A binder for this site on 6-carboxy-5,6,7,8-tetrahydropterin synthase has a mixed surface to cover. Its strands and loops place small nonpolar residues beside histidines, tyrosines and charges of both signs, so a nanobody must bury greasy patches without stranding the polar groups next door. Every structure and binding effect here is computed, not measured.

Target: MSTTKSGVYELVQTVRFESARRLPRTPPSHPCHNVYGLAFYLDIHVEGRLDPATGWVFDFAEIDRAMKPLRDRIDHHYLNDIEGLDNPTSEVLVTWIWDHLKPALPGLTQLILKENDVSRVIYRG

Starting nanobody: QVQLVESGGGLVQPGGSLRLSCVASGFTSDSYIDNWFRQAPGKEREFVAGVFRLRGTTYYADSVKGRFTVSRDDAKNTVYLQMNSLKPEDTGVYYCKRDDIDTLEPLWGQGTQVTVSS

Modelled complex:
């Protein structure tokens, strides 16, 4: 019997958003000390089991639905005006997203936040 | 070539108004933000106000909220800064800056002088 092979799956959804921010704790000479814009890519990992009736774990639209209110607050917004994001490093931002997203997605296991092609922050709660 | 040119600066009395313009030419991307900065003599350049190209969302430094408004005219590829209730501490050279969100390479204008004095 292959019950171990139909066990647990991890679903990953990527969301892109664009924000303006400054990192006020950097020295005045640092490029991030003054306001700039950038794109973020966020991988949202949700764990689940196959539903034997359908053969899928659940609808990816649930991840989009849970993320939409957060995306509406941060996409095309100045992050430093948002409560809890006055010093919005990737670590602070990904933690802020986790804290707001986890209640709506109990199966959430991991967030990966990318500012560019070469570096990322991984947060697991 | 991509250029930003500011205009509209001048001398004004406290309580007065000015409207600054920043005209962009040669730009081909829609994924950018435009910010206004200012620099008083002997001080570091400071953020004033900004706007996103695509959704037009605006944001402001605390010192200018309620007095300054940033807007865009896409047909003219121009960003405006309407400055009302001007104070002597608003004096400085005002620069526009465009950030391409994907490349993070900034483009700066050369600046326009604003002087608020009695």

Numbering runs sequentially along each chain, not by an antibody scheme. Residues are the nanobody's unless marked as the target's. Each variant is built on and compared with the working design, the best one so far.

In CDR2, Y59 rests against target A20 and Y78, while D99 in CDR3 lies against target Y36. Do you think Y59L with D99K pushes affinity up or down?

Prediction: Far down, with no reliable binding pose. Losing an aromatic ring or reversing a charge could each be responsible. The starting sequence remains the working design.

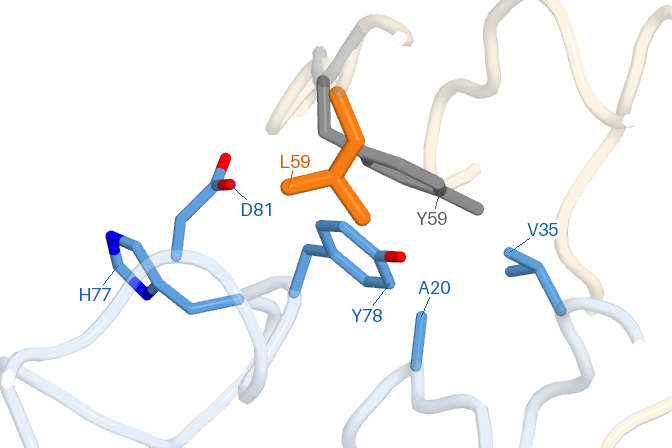
Y59L overlaid on the earlier pose near target A20 and Y78, with the old side chain gray, the new one orange and target residues blue. Here and below, any dashes link polar atoms that lie close in one sampled model; only those that persist from model to model count as bonds in the text.

S31 in CDR1 hydrogen-bonds to target E18, and D99 touches target Y36. Is the S31R, D99V variant the better binder?

Prediction: No, worse. R31 forms a salt bridge with target E18 but also approaches target R16, where repulsion may cancel the benefit. V99 only grazes target Y36 and G37.

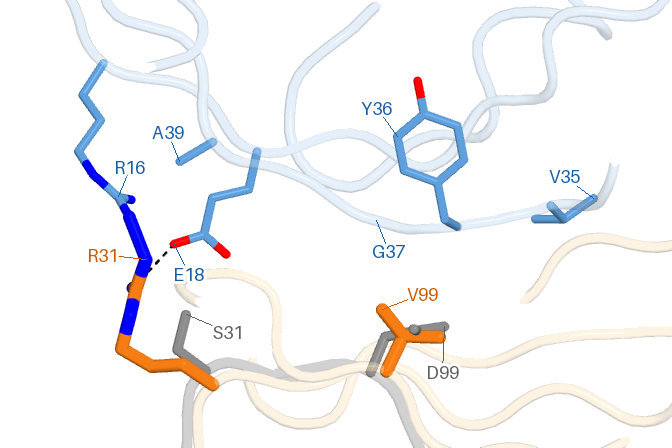
S31R and D99V, with target R16, E18, Y36 and G37.

R53 in CDR2 has no lasting target contact, and L104 in CDR3 leans on target L38. Would R53P with L104R hurt binding?

Prediction: No, it should help. R104 still lies against target L38 and adds a hydrogen bond to the backbone of target E115, using both its hydrocarbon stem and its polar tip. P53 makes no steady contact but may stiffen its loop. Although R55 loses a salt bridge to target D75, the pair enters the working design.

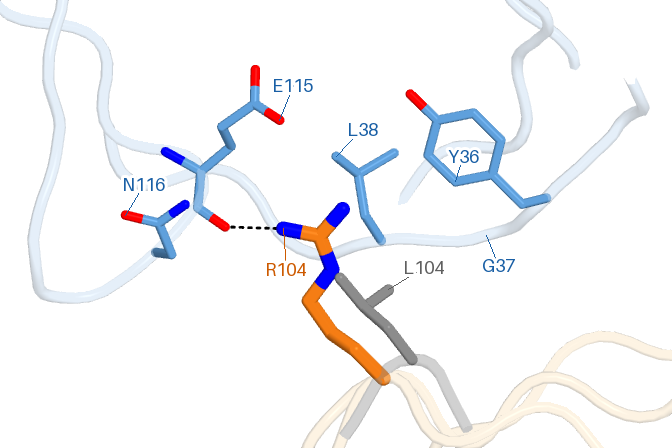
L104R, with target L38, E115 and N116.

T57 in CDR2 hydrogen-bonds to the backbone of target H76 and touches target H77. I101 in CDR3 covers target E18, L38 and A39. Which way do T57S and I101M move affinity?

Prediction: Up, and both are carried forward. S57 keeps the hydrogen bond, while M101 trades target A39 for G37. Flexible, unbranched methionine may follow the strand surface more closely, though either substitution could supply the gain.

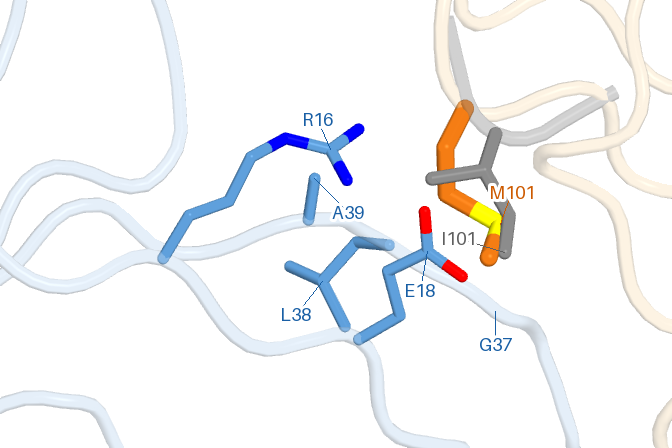
I101M, with target E18, G37, L38 and A39.

I33 in CDR1 now sits against target A20 and G37, while L54 in CDR2 has no steady partner. Do I33V and L54R make a better binder?

Prediction: Yes, better, and both join the working design. V33 merely brushes target G37, as R54 does target H76. Nearby, P53 settles against target H76 and S57 against target H77, although R104 loses its backbone hydrogen bond. The benefit may come indirectly, from a better seated CDR2.

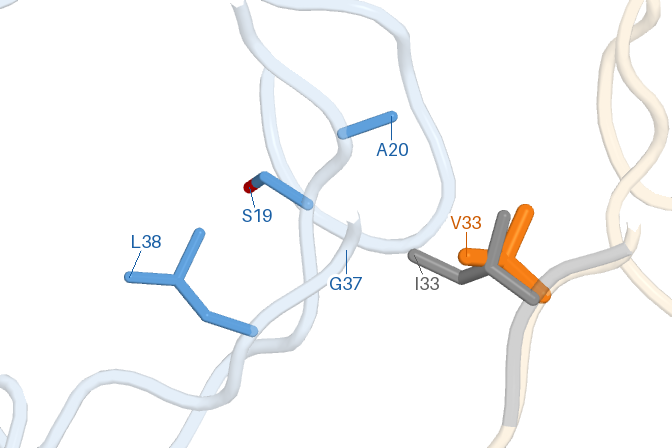
I33V, with target S19, A20 and G37.

F52 in CDR2 nestles among target S19, A20, H76 and H77. D99 now touches target Y36 and G37, hydrogen-bonding to the glycine's backbone. Would F52Q with D99H weaken binding?

Prediction: Yes, severely, and no convincing pose emerges. Glutamine lacks the flat nonpolar face of phenylalanine, and histidine may not fit where aspartate meets the backbone.

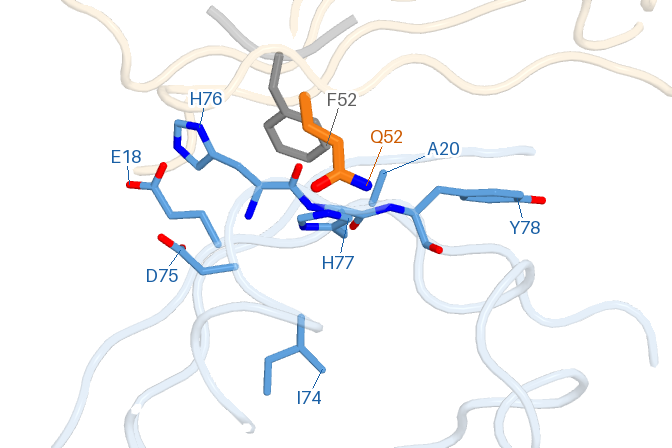
F52Q overlaid on the earlier pose near target A20, H76 and H77.

S31 hydrogen-bonds to target E18, and S57 bonds to the backbone of target H76 while touching H77. What is your guess for S31A with S57E, up or down?

Prediction: Down. A31 has no hydroxyl and loses its contact. E57 touches and hydrogen-bonds to target H76, but the backbone bond is gone. Two small polar anchors are disturbed at once, which may explain the drop.

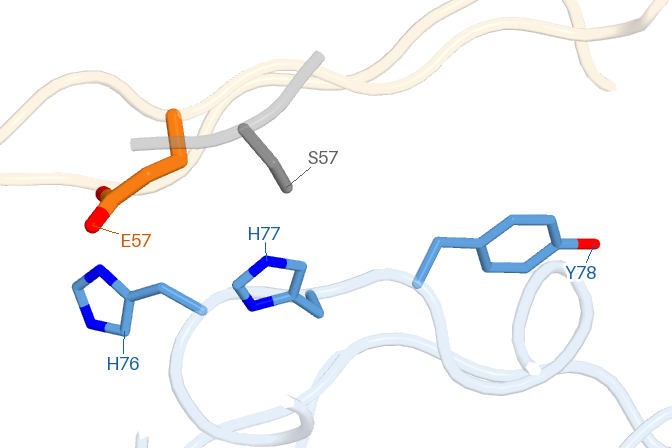
S57E, with target H76, H77 and Y78.

V33 only skims target G37, and S31 holds target E18. Is the S31G, V33W variant an improvement?

Prediction: No, it is worse. W33 spreads over target A20, Y36 and G37, but G31 touches nothing steadily. Despite new salt bridges from R54 and R55, the backbone hydrogen bonds from S57 to target H76 and framework R45 to target N34 disappear. The bulky ring may be shifting the whole nanobody.

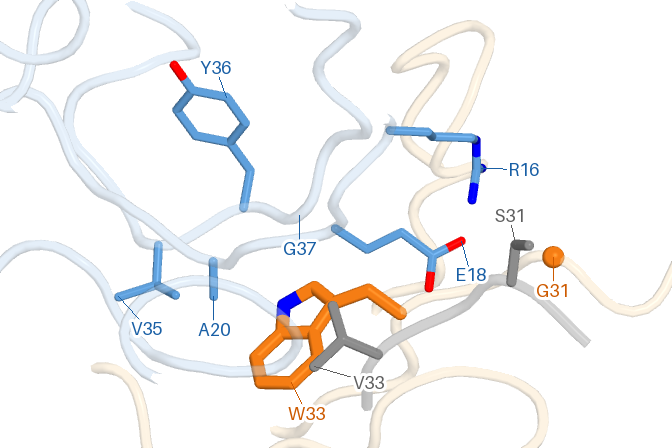
V33W and S31G, with target E18, A20, Y36 and G37.

F52 contacts target S19, A20, H76 and H77, and its neighbor P53 rests on target H76. Would F52P with P53S cost affinity?

Prediction: Yes, a great deal, leaving no dependable pose. Moving the proline back one position probably reshapes CDR2, on top of removing the aromatic ring.

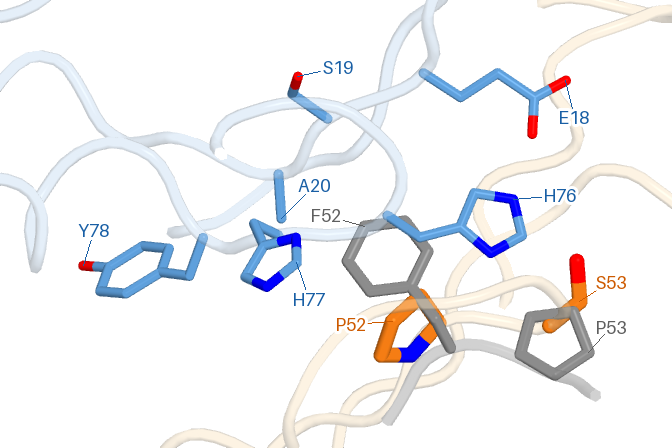
F52P and P53S overlaid on the earlier pose near target S19, A20, H76 and H77.

V33 and R54 make only glancing contact with target G37 and H76, respectively. Does V33W with R54K raise or lower affinity?

Prediction: It lowers it. W33 reaches target A20, V35 and Y36, while K54 finds no steady partner. M101 gains a backbone hydrogen bond to target A39, but framework F37 leaves target V35 and R45 again loses target N34. Both tryptophan variants thus appear to buy local contact at the framework's expense.

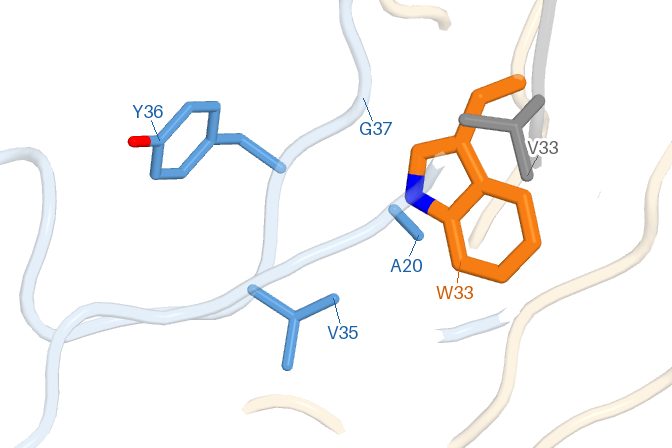
V33W, with target A20, V35 and Y36.

S31 bonds to target E18, and R54 brushes target H76. Does the S31Y, R54N variant bind better?

Prediction: No, far worse, and its placement is uncertain. Tyrosine keeps a hydroxyl but holds it much farther out, perhaps overshooting target E18. Asparagine also removes a positive charge.

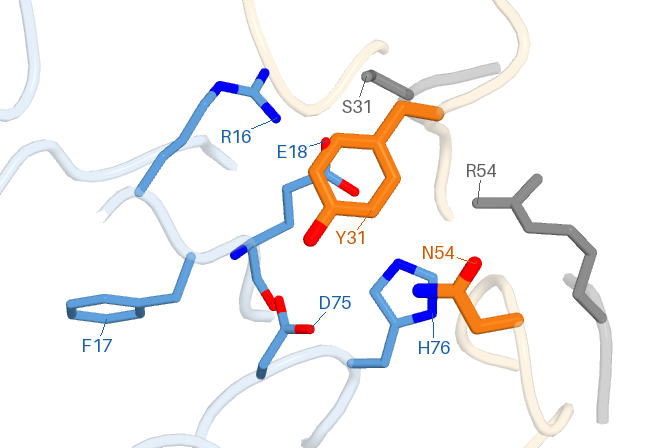
S31Y and R54N overlaid on the earlier pose near target R16, E18 and H76.

F52 lies among target S19, A20, H76 and H77, and M101 across target E18, G37 and L38. Would F52N with M101W harm binding?

Prediction: Yes, badly, with no credible pose. Asparagine is small and polar for the space phenylalanine fills, and rigid tryptophan may crowd the strands.

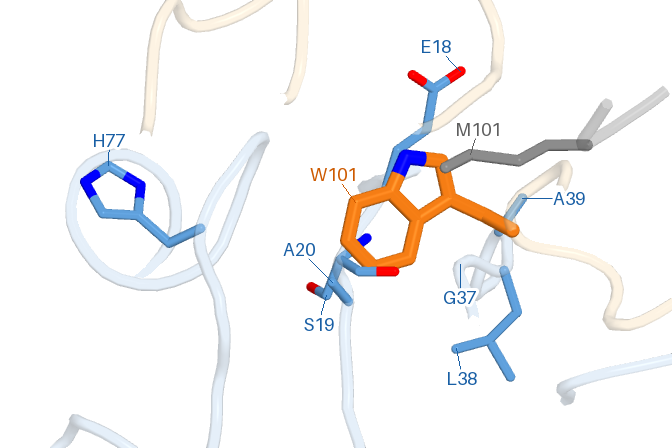
M101W overlaid on the earlier pose near target E18, G37 and L38.

F52 meets target S19, A20, H76 and H77, while D99 touches target Y36 and bonds to the backbone of target G37. Where would you expect F52L with D99N to take affinity?

Prediction: Down. L52 keeps the same partners, and N99 keeps the hydrogen bond but loses target Y36. Framework contacts with target N34 and V35 also weaken. This is the mildest loss among the F52 variants, which suggests that nonpolar bulk does part of the ring's job.

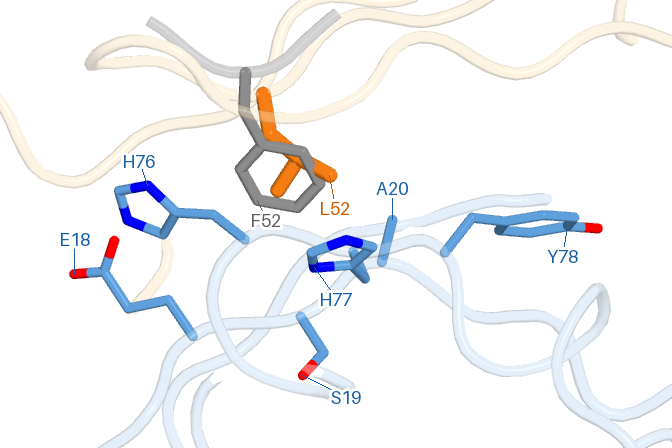
F52L, with target S19, A20, H76 and H77.

Y59 lies against target A20 and Y78, and D99 against target Y36 and G37. Is Y59H with D99G the stronger binder?

Prediction: No, much weaker, without a trustworthy pose. Histidine's smaller, more polar ring may be a poor stand-in for tyrosine, and glycine has no side chain to replace aspartate's contacts.

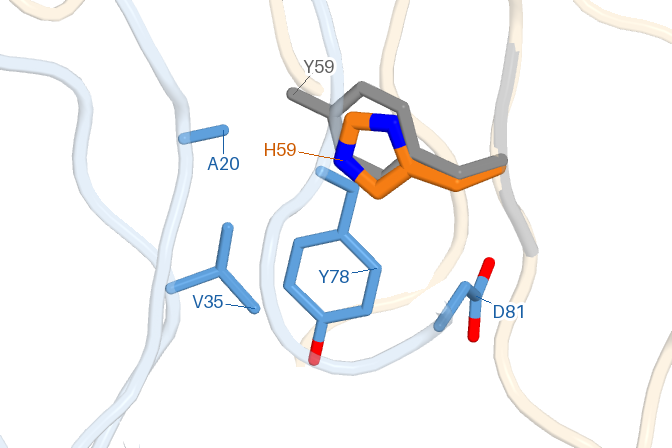
Y59H overlaid on the earlier pose near target A20 and Y78.

V33 grazes target G37, and M101 covers target E18, G37 and L38. Would V33T with M101K loosen the grip?

Prediction: Yes, greatly. T33 touches as lightly as valine, but K101 retains only target L38, and F37, R45 and P53 all lose contacts. Lysine's charged tip may resist burial where methionine lies comfortably.

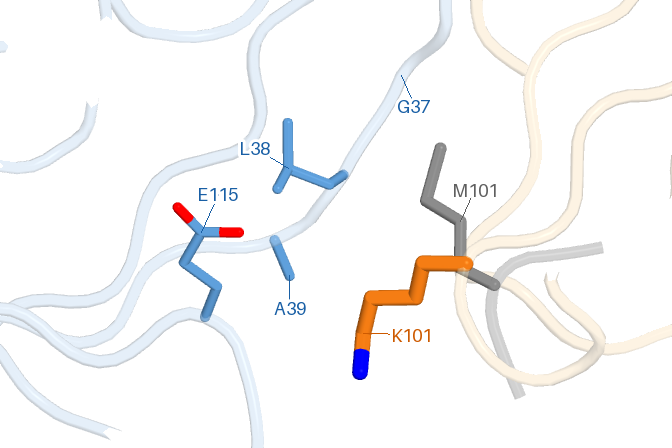
M101K near target G37, L38 and A39, with the earlier binder overlaid on the new pose.

S31 hydrogen-bonds to target E18, which Y32 also brushes. Do S31L and Y32P send affinity up or down?

Prediction: Far down. Neither new residue holds a steady contact, and R45 loses its bond to target N34. Leucine cannot replace the hydroxyl, and proline may distort CDR1.

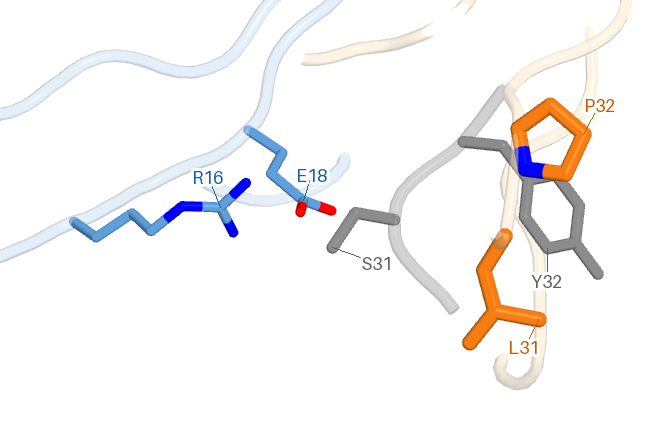
S31L and Y32P, with target R16 and E18.

N35 in CDR1 lightly touches target V35, and Y59 rests on target A20 and Y78. Does the N35D, Y59D variant come out ahead?

Prediction: No, far behind, with no well-defined pose. Both substitutions put negative charge beside nonpolar target side chains, where shedding water is probably costly.

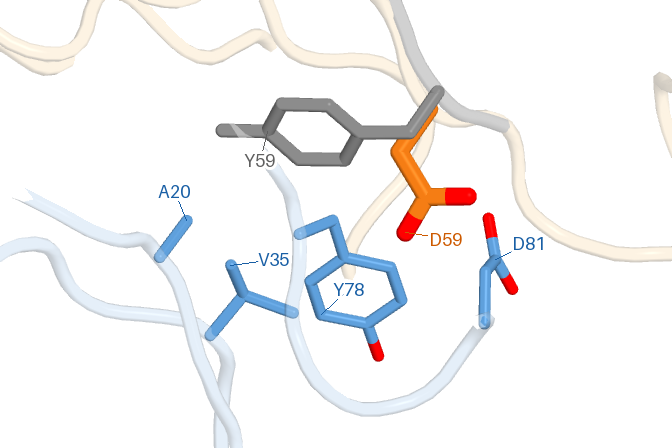
Y59D overlaid on the earlier pose near target A20, V35, Y78 and D81.

In the working design, R104 forms a salt bridge with target D117, and S31 bonds to target E18. Would S31P with R104G hurt?

Prediction: Yes, it should. Neither replacement keeps a steady contact, and the hydrogen bonds from R45 and S57 go too. Losing polar anchors in both CDR1 and CDR3 likely lets the nanobody shift.

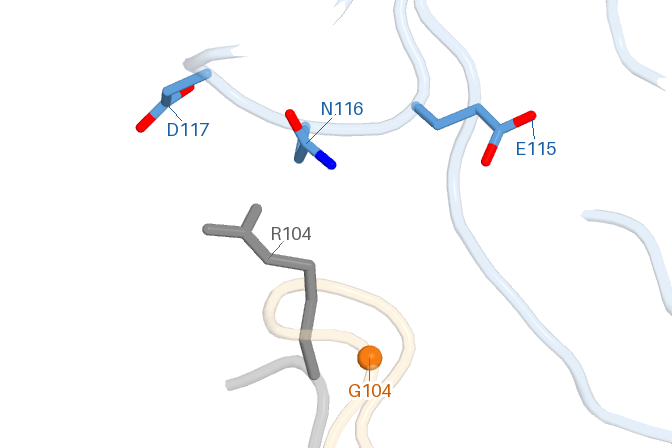
R104G, with target E115, N116 and D117.

The best design overall carries I33V, R53P, L54R, T57S, I101M and L104R. It is predicted to bind far better than the start, with a confidently modelled interface.

Final nanobody: QVQLVESGGGLVQPGGSLRLSCVASGFTSDSYVDNWFRQAPGKEREFVAGVFPRRGSTYYADSVKGRFTVSRDDAKNTVYLQMNSLKPEDTGVYYCKRDDMDTREPLWGQGTQVTVSS

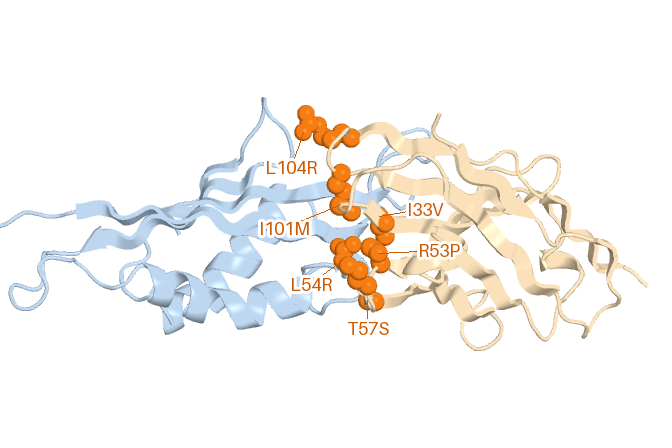
The final complex, with the target pale blue, the binder pale orange and side chains that differ from the start as orange spheres.

So what does this target want? Substitutions came in pairs, so individual roles are inferred, but the predictions favor aromatic rings in CDR2: F52 against target S19, A20, H76 and H77, and Y59 against target A20 and Y78. They also favor a flexible nonpolar side chain at 101 over target G37 and L38, and a modest one at 33.

Around these, the favored polar contacts are serine at 31 for target E18, serine at 57 for the backbone of target H76, and aspartate at 99 for the backbone of target G37. D102 and R104 pair with target R16 and D117. F37, R45, F47 and K97 hold target N34 and V35, though these positions are untested.

The predictions argue against replacing S31, D99 or either aromatic ring, putting tryptophan at 33, or putting lysine or tryptophan at 101. On this surface, extra contact at one position is a poor bargain if it unseats the others.